User: The target is bacterial thioredoxin, a small protein that reduces disulfide bonds.

Target sequence: MPVLVDAWAAWCGPCKMIAPVIDELAAEMAGRVRVAKLNVDENPMTASRYNLRSIPTLLLFKGGREADRIVGVHPKSEISRRLEQLIA

Starting minibinder, 94 residues: GKEEMKKVIEEFIKELKNPKLTLEEFKKLMTRIKFTVGNYLRENPGKDKKIEKIFEKLIDKMEKDAKKANEENLKKIKEEFIGYLKELIKALEQ

The two are predicted to dock like this:
Amino acid sequence: MPVLVDAWAAWCGPCKMIAPVIDELAAEMAGRVRVAKLNVDENPMTASRYNLRSIPTLLLFKGGREADRIVGVHPKSEISRRLEQLIA
Amino acid sequence: GKEEMKKVIEEFIKELKNPKLTLEEFKKLMTRIKFTVGNYLRENPGKDKKIEKIFEKLIDKMEKDAKKANEENLKKIKEEFIGYLKELIKALEQ
């Protein structure tokens, strides 16, 4: 099952703007995609391991490997489209 | 823009100069600095090679300091970070 990881921090305004969109996708795609969140303030080593250099960043995993990433703020339709490509 | 980013970096320097800053607060501040500058560079791609170069050095230092920072060496580490932030300010003033 593909995984979407939402990298964020409490002080990041744009991260807060996409949070409701990510929550919507999590509900709509339940059973087909798993959604997780990565607070980069609380997990700096993990953020470094994935070479995160800006937020928000959405990391898309398939088969335990990073298959795609979406950097910055994007419309729900674009995020959904990339997730559908990963499922297919 | 550049002027707003300069003001943000000046605030980071003030926070780093606080003698009551704890190690835990310092680590969170490093993360905030990293992603603040990283977000600026993402929104200004290729605009300033000098800022990009300074940022690469800052990231490298952050990774090394994550292994060794403690209460005994925190003051020296903070001074080193302030040095890089001052270089960023100079680069933004171009």
């Amino acid at each position: 099952m593909p995984v979407l990881v939402d990298a964020w921090a409490a002080w990041c305004g744009p991260c807060k703007m996409i949070a409701p969109v990510i929550d919507e996708l999590a509900a709509e795609m339940a059973g087909r995609v798993r959604v997780a969140k990565l607070n980069v303030d609380e997990n700096p080593m993990t953020a470094s391991r994935y070479n995160l250099r800006s937020i928000p960043t959405l990391l898309l995993f398939k088969g335990g490997r990073e298959a795609d990433r979406i950097v910055g703020v994007h419309p729900k339709s674009e995020i959904s489209r990339r997730l559908e490509q990963l499922i297919a | 823009g550049k002027e707003e980013m300069k003001k943000v970096i000046e605030e980071f320097i003030k926070e780093l100069k606080n003698p009551k800053l704890t190690l835990e607060e310092f680590k969170k501040l490093m993360t905030r600095i990293k992603f603040t500058v990283g977000n600026y560079l993402r929104e200004n791609p290729g605009k300033d090679k000098k800022i990009e170069k300074i940022f690469e050095k800052l990231i490298d230092k952050m990774e090394k300091d994550a292994k060794k920072a403690n209460e005994e060496n925190l003051k020296k580490i903070k001074e080193e970070f302030i040095g890089y932030l001052k270089e960023l300010i100079k680069a933004l003033e171009q």

Where is the site?

Reply: It spans target loop residues W11, V40, D41 and L52 to I55, a helical patch from P44 to S48, and strand residue V71. The binder faces it with helices 2 and 3. All structures and outcomes here are predictions, with no binding measurements behind them. Each candidate is built on and compared with the best design so far, the reference.

User: Is G38→A/F55→L/E63→F deleterious to binding?

Reply: Yes, it is predicted to be strongly deleterious. Originally, binder G38 grazes target R53 and S54, F55 grazes target R53, and E63 grazes target S48. The candidate cannot be placed reliably, which such light contacts do not explain.

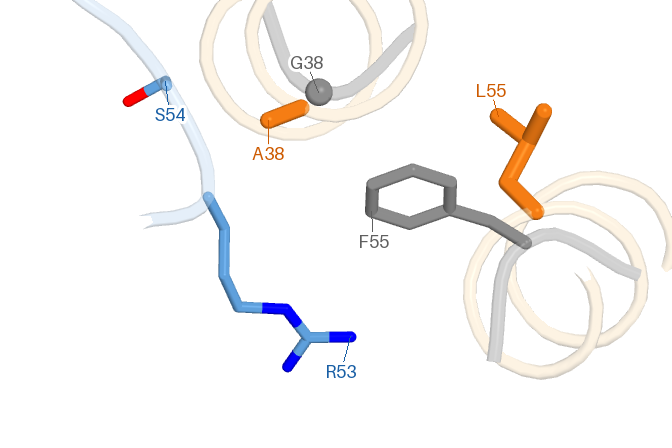
G38→A/F55→L overlaid on the reference pose, with old side chains gray, new ones orange, and target R53 and S54 blue. Dashes in these pictures mark polar contacts in a single prediction; a bond that most other predictions lack is treated as absent in the text.

User: What is the expected affinity change for R32→L/I59→S/E63→R?

Reply: A large predicted decrease, with no dependable binding mode. In the reference, binder R32 lies against target W11, and I59 against target R53. Shorter side chains may give up that packing, while arginine at 63 may repel target R53.

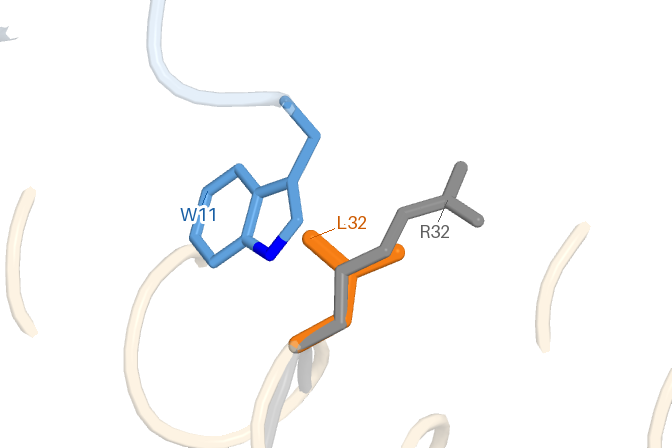
R32→L overlaid on the reference pose beside target W11.

User: What is the expected binding outcome of F35→M/E56→P?

Reply: Probably much diminished binding, as no convincing complex is predicted. Binder F35 nestles among target W11, V40 and L52 to I55, while E56 forms a salt bridge with target R53. Methionine lacks the ring, and proline removes the charge and may distort helix 3.

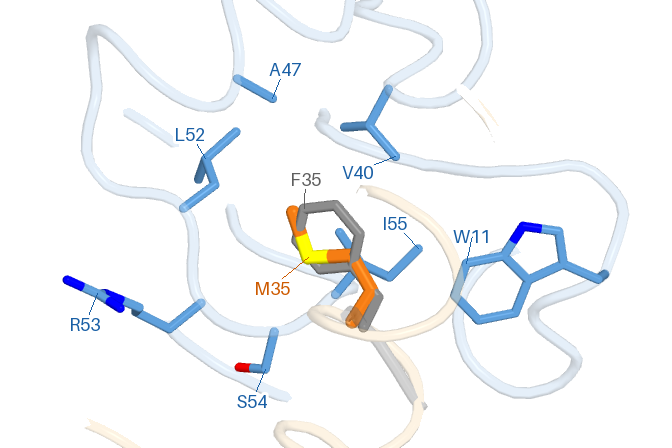
F35→M among target W11, V40 and L52 to I55.

User: Does F35→L/R42→L harm binding?

Reply: Yes, severely, according to the prediction, and the binder's placement becomes uncertain. In the reference, binder R42 hydrogen-bonds to target S54 and the I55 backbone. Leucine may suit that polar spot poorly, or fill the pocket at 35 less well than a ring.

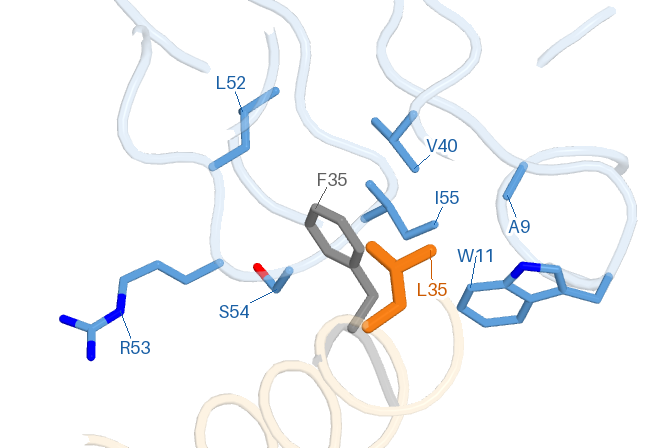
F35→L overlaid on the reference pose near target W11, V40 and I55.

User: How is affinity expected to change with V8→I/R42→Q?

Reply: An increase is predicted, making this the reference. Binder Q42 keeps arginine's packing against target V71 but not its hydrogen bonds, so those appear dispensable. Position 8, in helix 1, has no lasting target contact before or after. The contacts do not explain the gain.

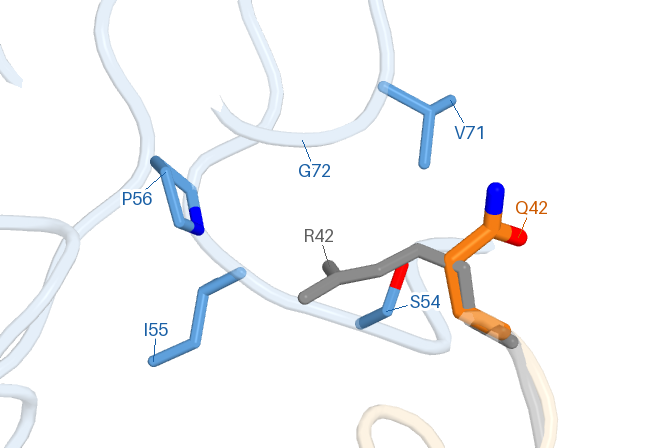
R42→Q near target S54, I55, V71 and G72.

User: What binding outcome is expected from T31→K/N39→T?

Reply: Far weaker predicted binding, without a trustworthy pose. Binder T31 rests on target V40, and N39 touches target S54 and hydrogen-bonds to the I55 backbone. Lysine may crowd the valine, and threonine may be too short for that bond.

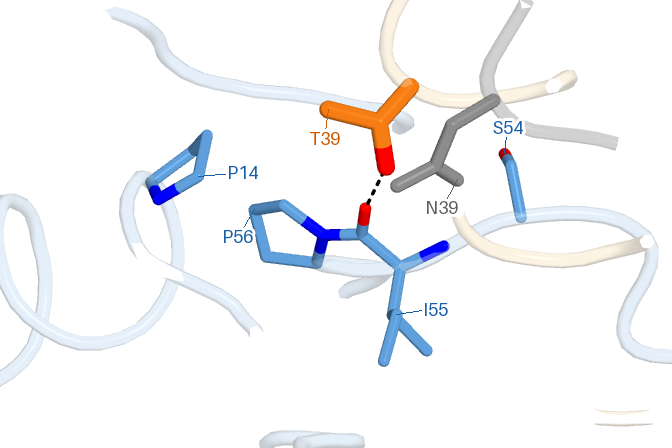
N39→T beside target S54 and I55.

User: Is N18→D/D48→N/I59→V deleterious?

Reply: Yes, predicted binding weakens. Binder loop positions 18 and 48 stay off the interface, and valine at 59 meets target R53 as isoleucine does, so the contacts offer no clear cause.

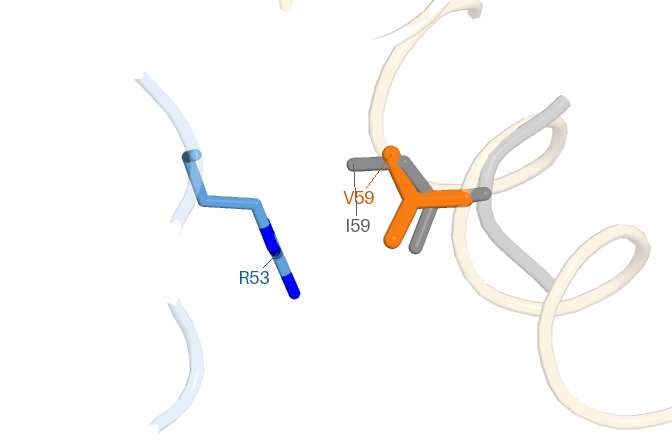
I59→V against target R53.

User: What is the expected affinity change for F55→Y/I59→V/K67→F?

Reply: A predicted increase, and all three helix 3 changes join the reference. Binder Y55, with its added hydroxyl, hydrogen-bonds to the backbone of target R53 and leans on that residue, as V59 does too. F67 covers target P44 and M45, nonpolar side chains that the lysine leaves unused. Binder K34 and E63 also gain contacts with target S48. Either new aromatic residue could drive the gain.

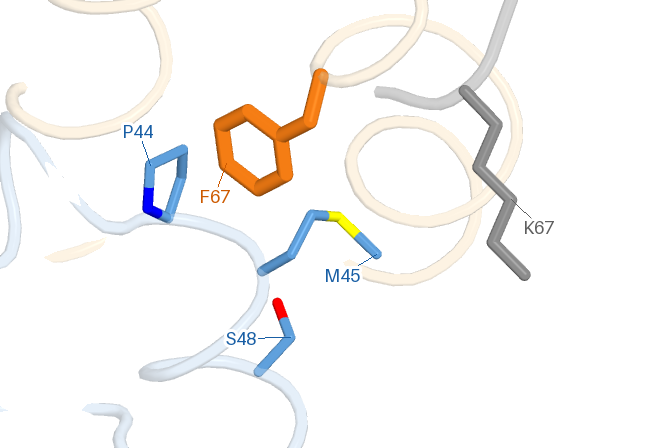
K67→F near target P44, M45 and S48, with the old binder overlaid on the new pose.

User: What is the likely outcome of F35→A/Y55→M/K68→L?

Reply: Greatly diminished binding is predicted, with no settled pose. Alanine probably leaves the pocket around binder F35 empty, and methionine lacks Y55's hydroxyl. Binder K68 only brushes target M45 to begin with.

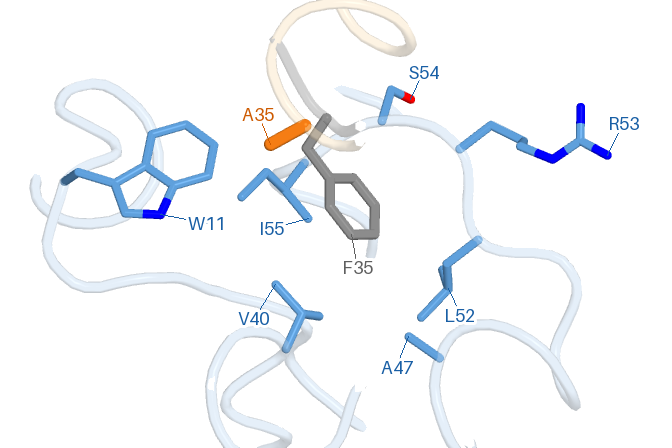
F35→A overlaid on the reference pose among target W11, V40 and L52 to I55.

User: Is K28→R/N39→H/E56→R harmful to binding?

Reply: Yes, the predicted harm is large. Binder H39 loses the bond to target I55, and R56 puts a positive charge beside target R53. Binder E52 picks up a salt bridge to that arginine, but Y55's hydrogen bond and V59's packing disappear. Position 28 still only skims target D41.

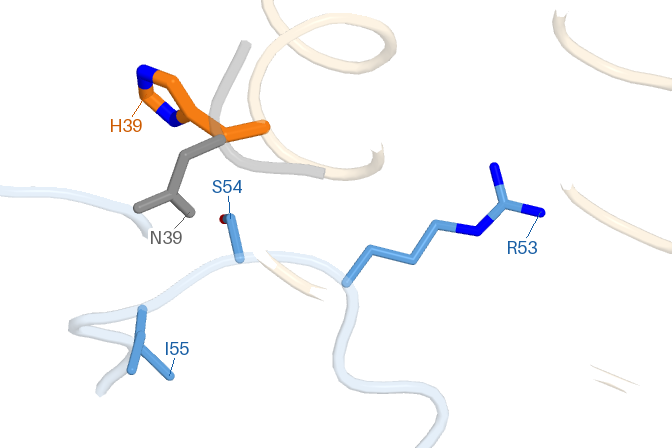
N39→H beside target R53, S54 and I55.

User: What affinity change is expected for D48→N/I51→L/L58→M?

Reply: Computed affinity rises, and this becomes the reference. None of these positions, in a loop and helix 3, steadily touches the target. Binder K34 now sits near the like-charged target R53, which hardly explains a gain. An effect on the binder's own packing is possible.

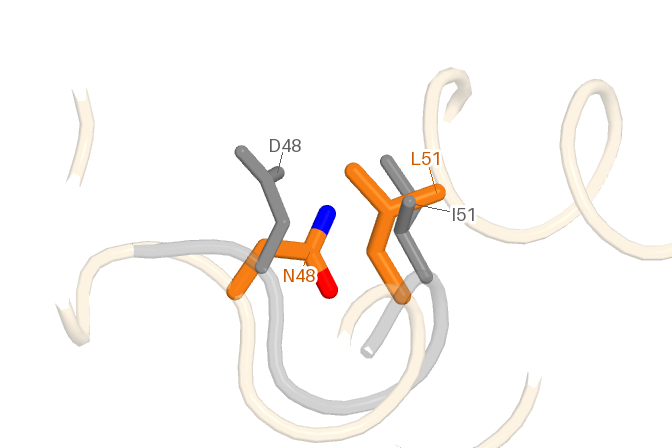
D48→N/I51→L, with no target residue close enough to draw.

User: What is the expected binding outcome of E56→K/F67→M?

Reply: Much poorer binding is expected. Binder K56 loses the salt bridge to target R53, and M67 reaches target P44 but no longer M45. Both the charge reversal and the reduced nonpolar coverage plausibly contribute.

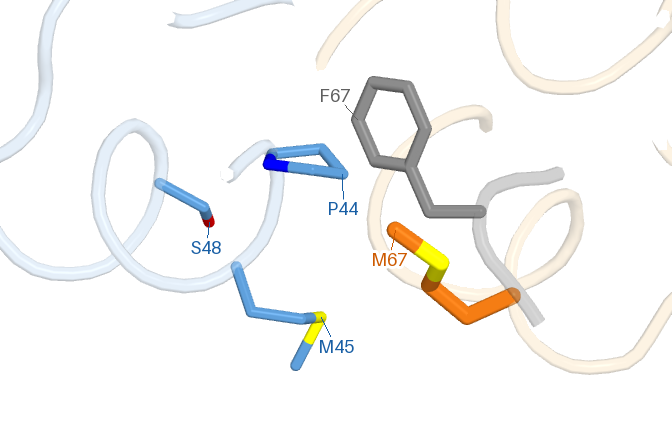
F67→M near target P44, M45 and S48.

User: Is E56→G/V59→P/K68→R deleterious?

Reply: Yes, highly so in the prediction. Binder G56 cannot pair with target R53, and P59 and R68 make no lasting contact. Binder E63 and F67 also slip off target S48 and P44, respectively, suggesting that glycine and proline unsettle helix 3.

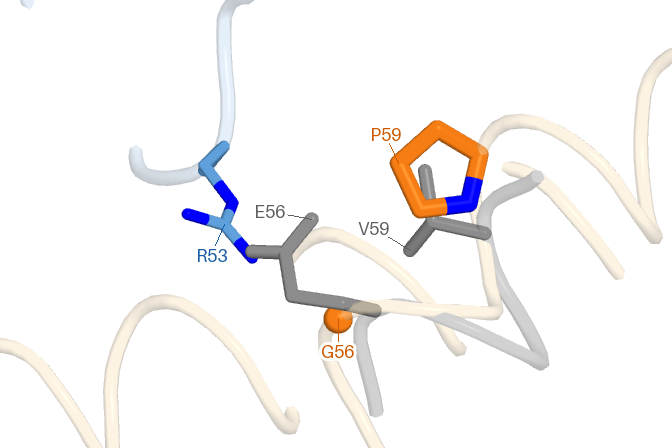
E56→G/V59→P beside target R53.

User: How should affinity change with F35→Y/N39→D/A66→L?

Reply: A steep decrease is predicted. Yet binder Y35 keeps the same neighbours, D39 hydrogen-bonds to target S54 and the I55 backbone, and position 66 stays off the target. Binder Y55 does lose its bond to target R53. Burying a hydroxyl or a charge may cost more than the contacts reveal.

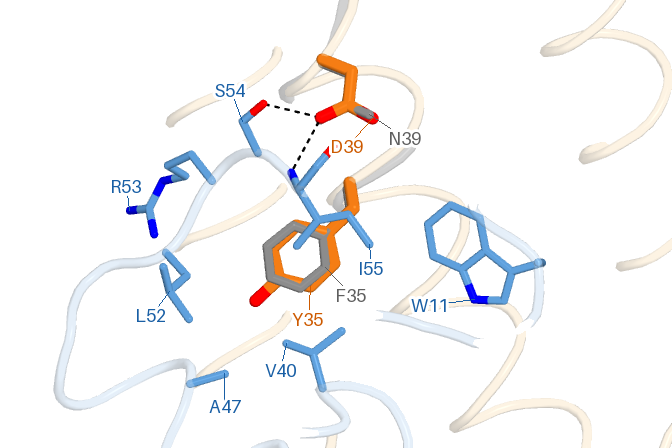
F35→Y/N39→D among target W11, V40 and L52 to I55.

User: What outcome is expected for E63→D/F67→Y?

Reply: Predicted binding is about unchanged, so the reference stays. Binder D63 trades packing on target S48 and a salt bridge with target R53 for a hydrogen bond to that serine. Y67 still covers target P44 and M45, suggesting that either ring serves.

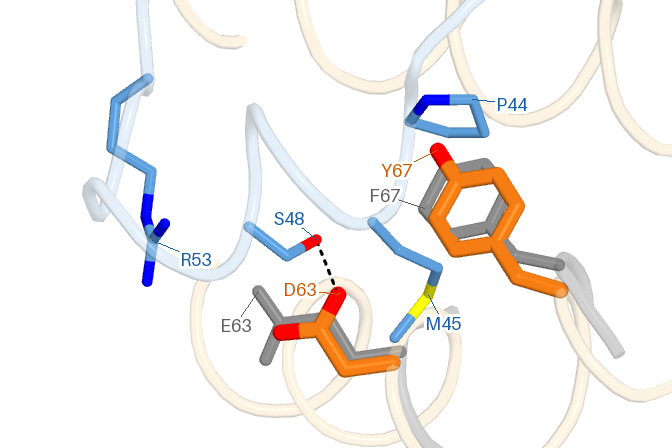
E63→D/F67→Y near target P44, M45, S48 and R53.

User: Does F35→M/N39→I/F67→Y impair binding?

Reply: Yes, modelled binding falls sharply. Binder M35 retains the ring's neighbours, but I39 offers only packing, since its side chain cannot hydrogen-bond to target I55. Y67 shifts to target M45 and S48, and Y55 stops packing against target R53. The missing ring or amide may be responsible.

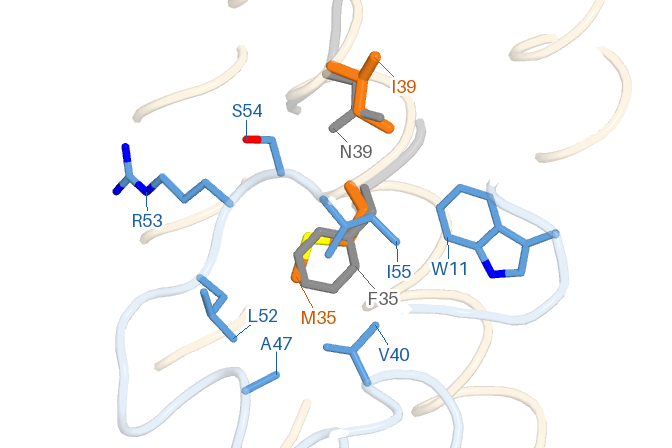
F35→M/N39→I among target W11, V40 and L52 to I55.

User: What is the expected affinity change for K34→A/Y55→V/E56→I?

Reply: A large computed decrease, leaving no credible pose. Binder K34 and Y55 hydrogen-bond to the backbone of target L52 and R53, respectively, and E56 pairs with that arginine's charge. The nonpolar replacements can do none of this.

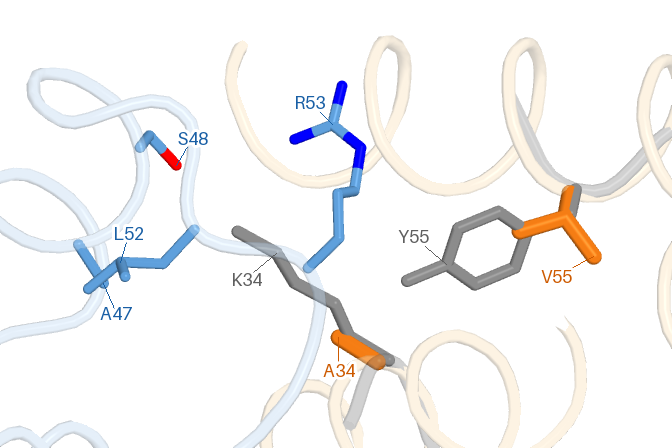
K34→A/Y55→V overlaid on the reference pose near target S48, L52 and R53.

User: What is the likely binding outcome of R32→H/N39→E/E56→R?

Reply: Far weaker binding is predicted, with the complex left uncertain. Histidine may cover target W11 less well than arginine, glutamate may be too long for asparagine's bond to target I55, and binder R56 probably repels target R53.

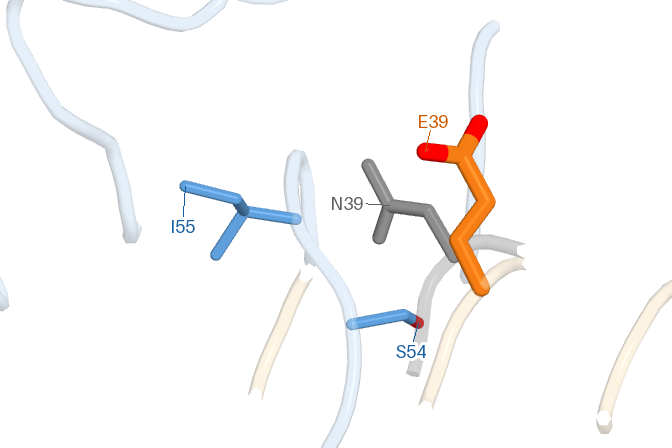
N39→E beside target S54 and I55.

User: Which design is best overall?

Reply: The one carrying V8→I/R42→Q/D48→N/I51→L/F55→Y/L58→M/I59→V/K67→F. It is predicted to bind far better than the start, with a confidently modelled interface.

Its sequence: GKEEMKKIIEEFIKELKNPKLTLEEFKKLMTRIKFTVGNYLQENPGKNKKLEKIYEKMVDKMEKDAFKANEENLKKIKEEFIGYLKELIKALEQ

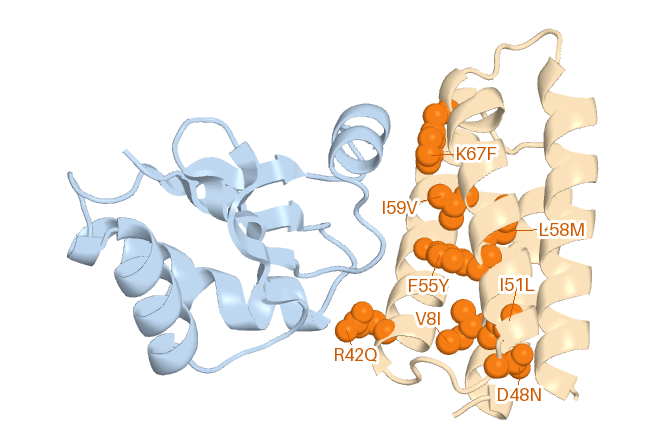
The final complex, with the target pale blue, the binder pale orange, and side chains that differ from the start as orange spheres.

User: What does this target want from a binder?

Reply: On helix 2, the predictions favor phenylalanine at 35, between target W11, V40 and the L52 to I55 loop, with K34 and N39 hydrogen-bonding to that loop's backbone. Binder T31, R32 and Q42 add packing against target V40, W11 and V71, respectively.

On helix 3, they favor surrounding target R53 with a hydrogen-bonding tyrosine at 55, acidic side chains at 56 and 63, and a small hydrophobic one at 59. An aromatic ring at 67 covers target P44 and M45.

They disfavor replacing binder F35, N39 or E56, even conservatively at 35 and 39, and putting positive charge at 56 or proline in helix 3. Because every candidate combines changes, these preferences for single positions remain inferences.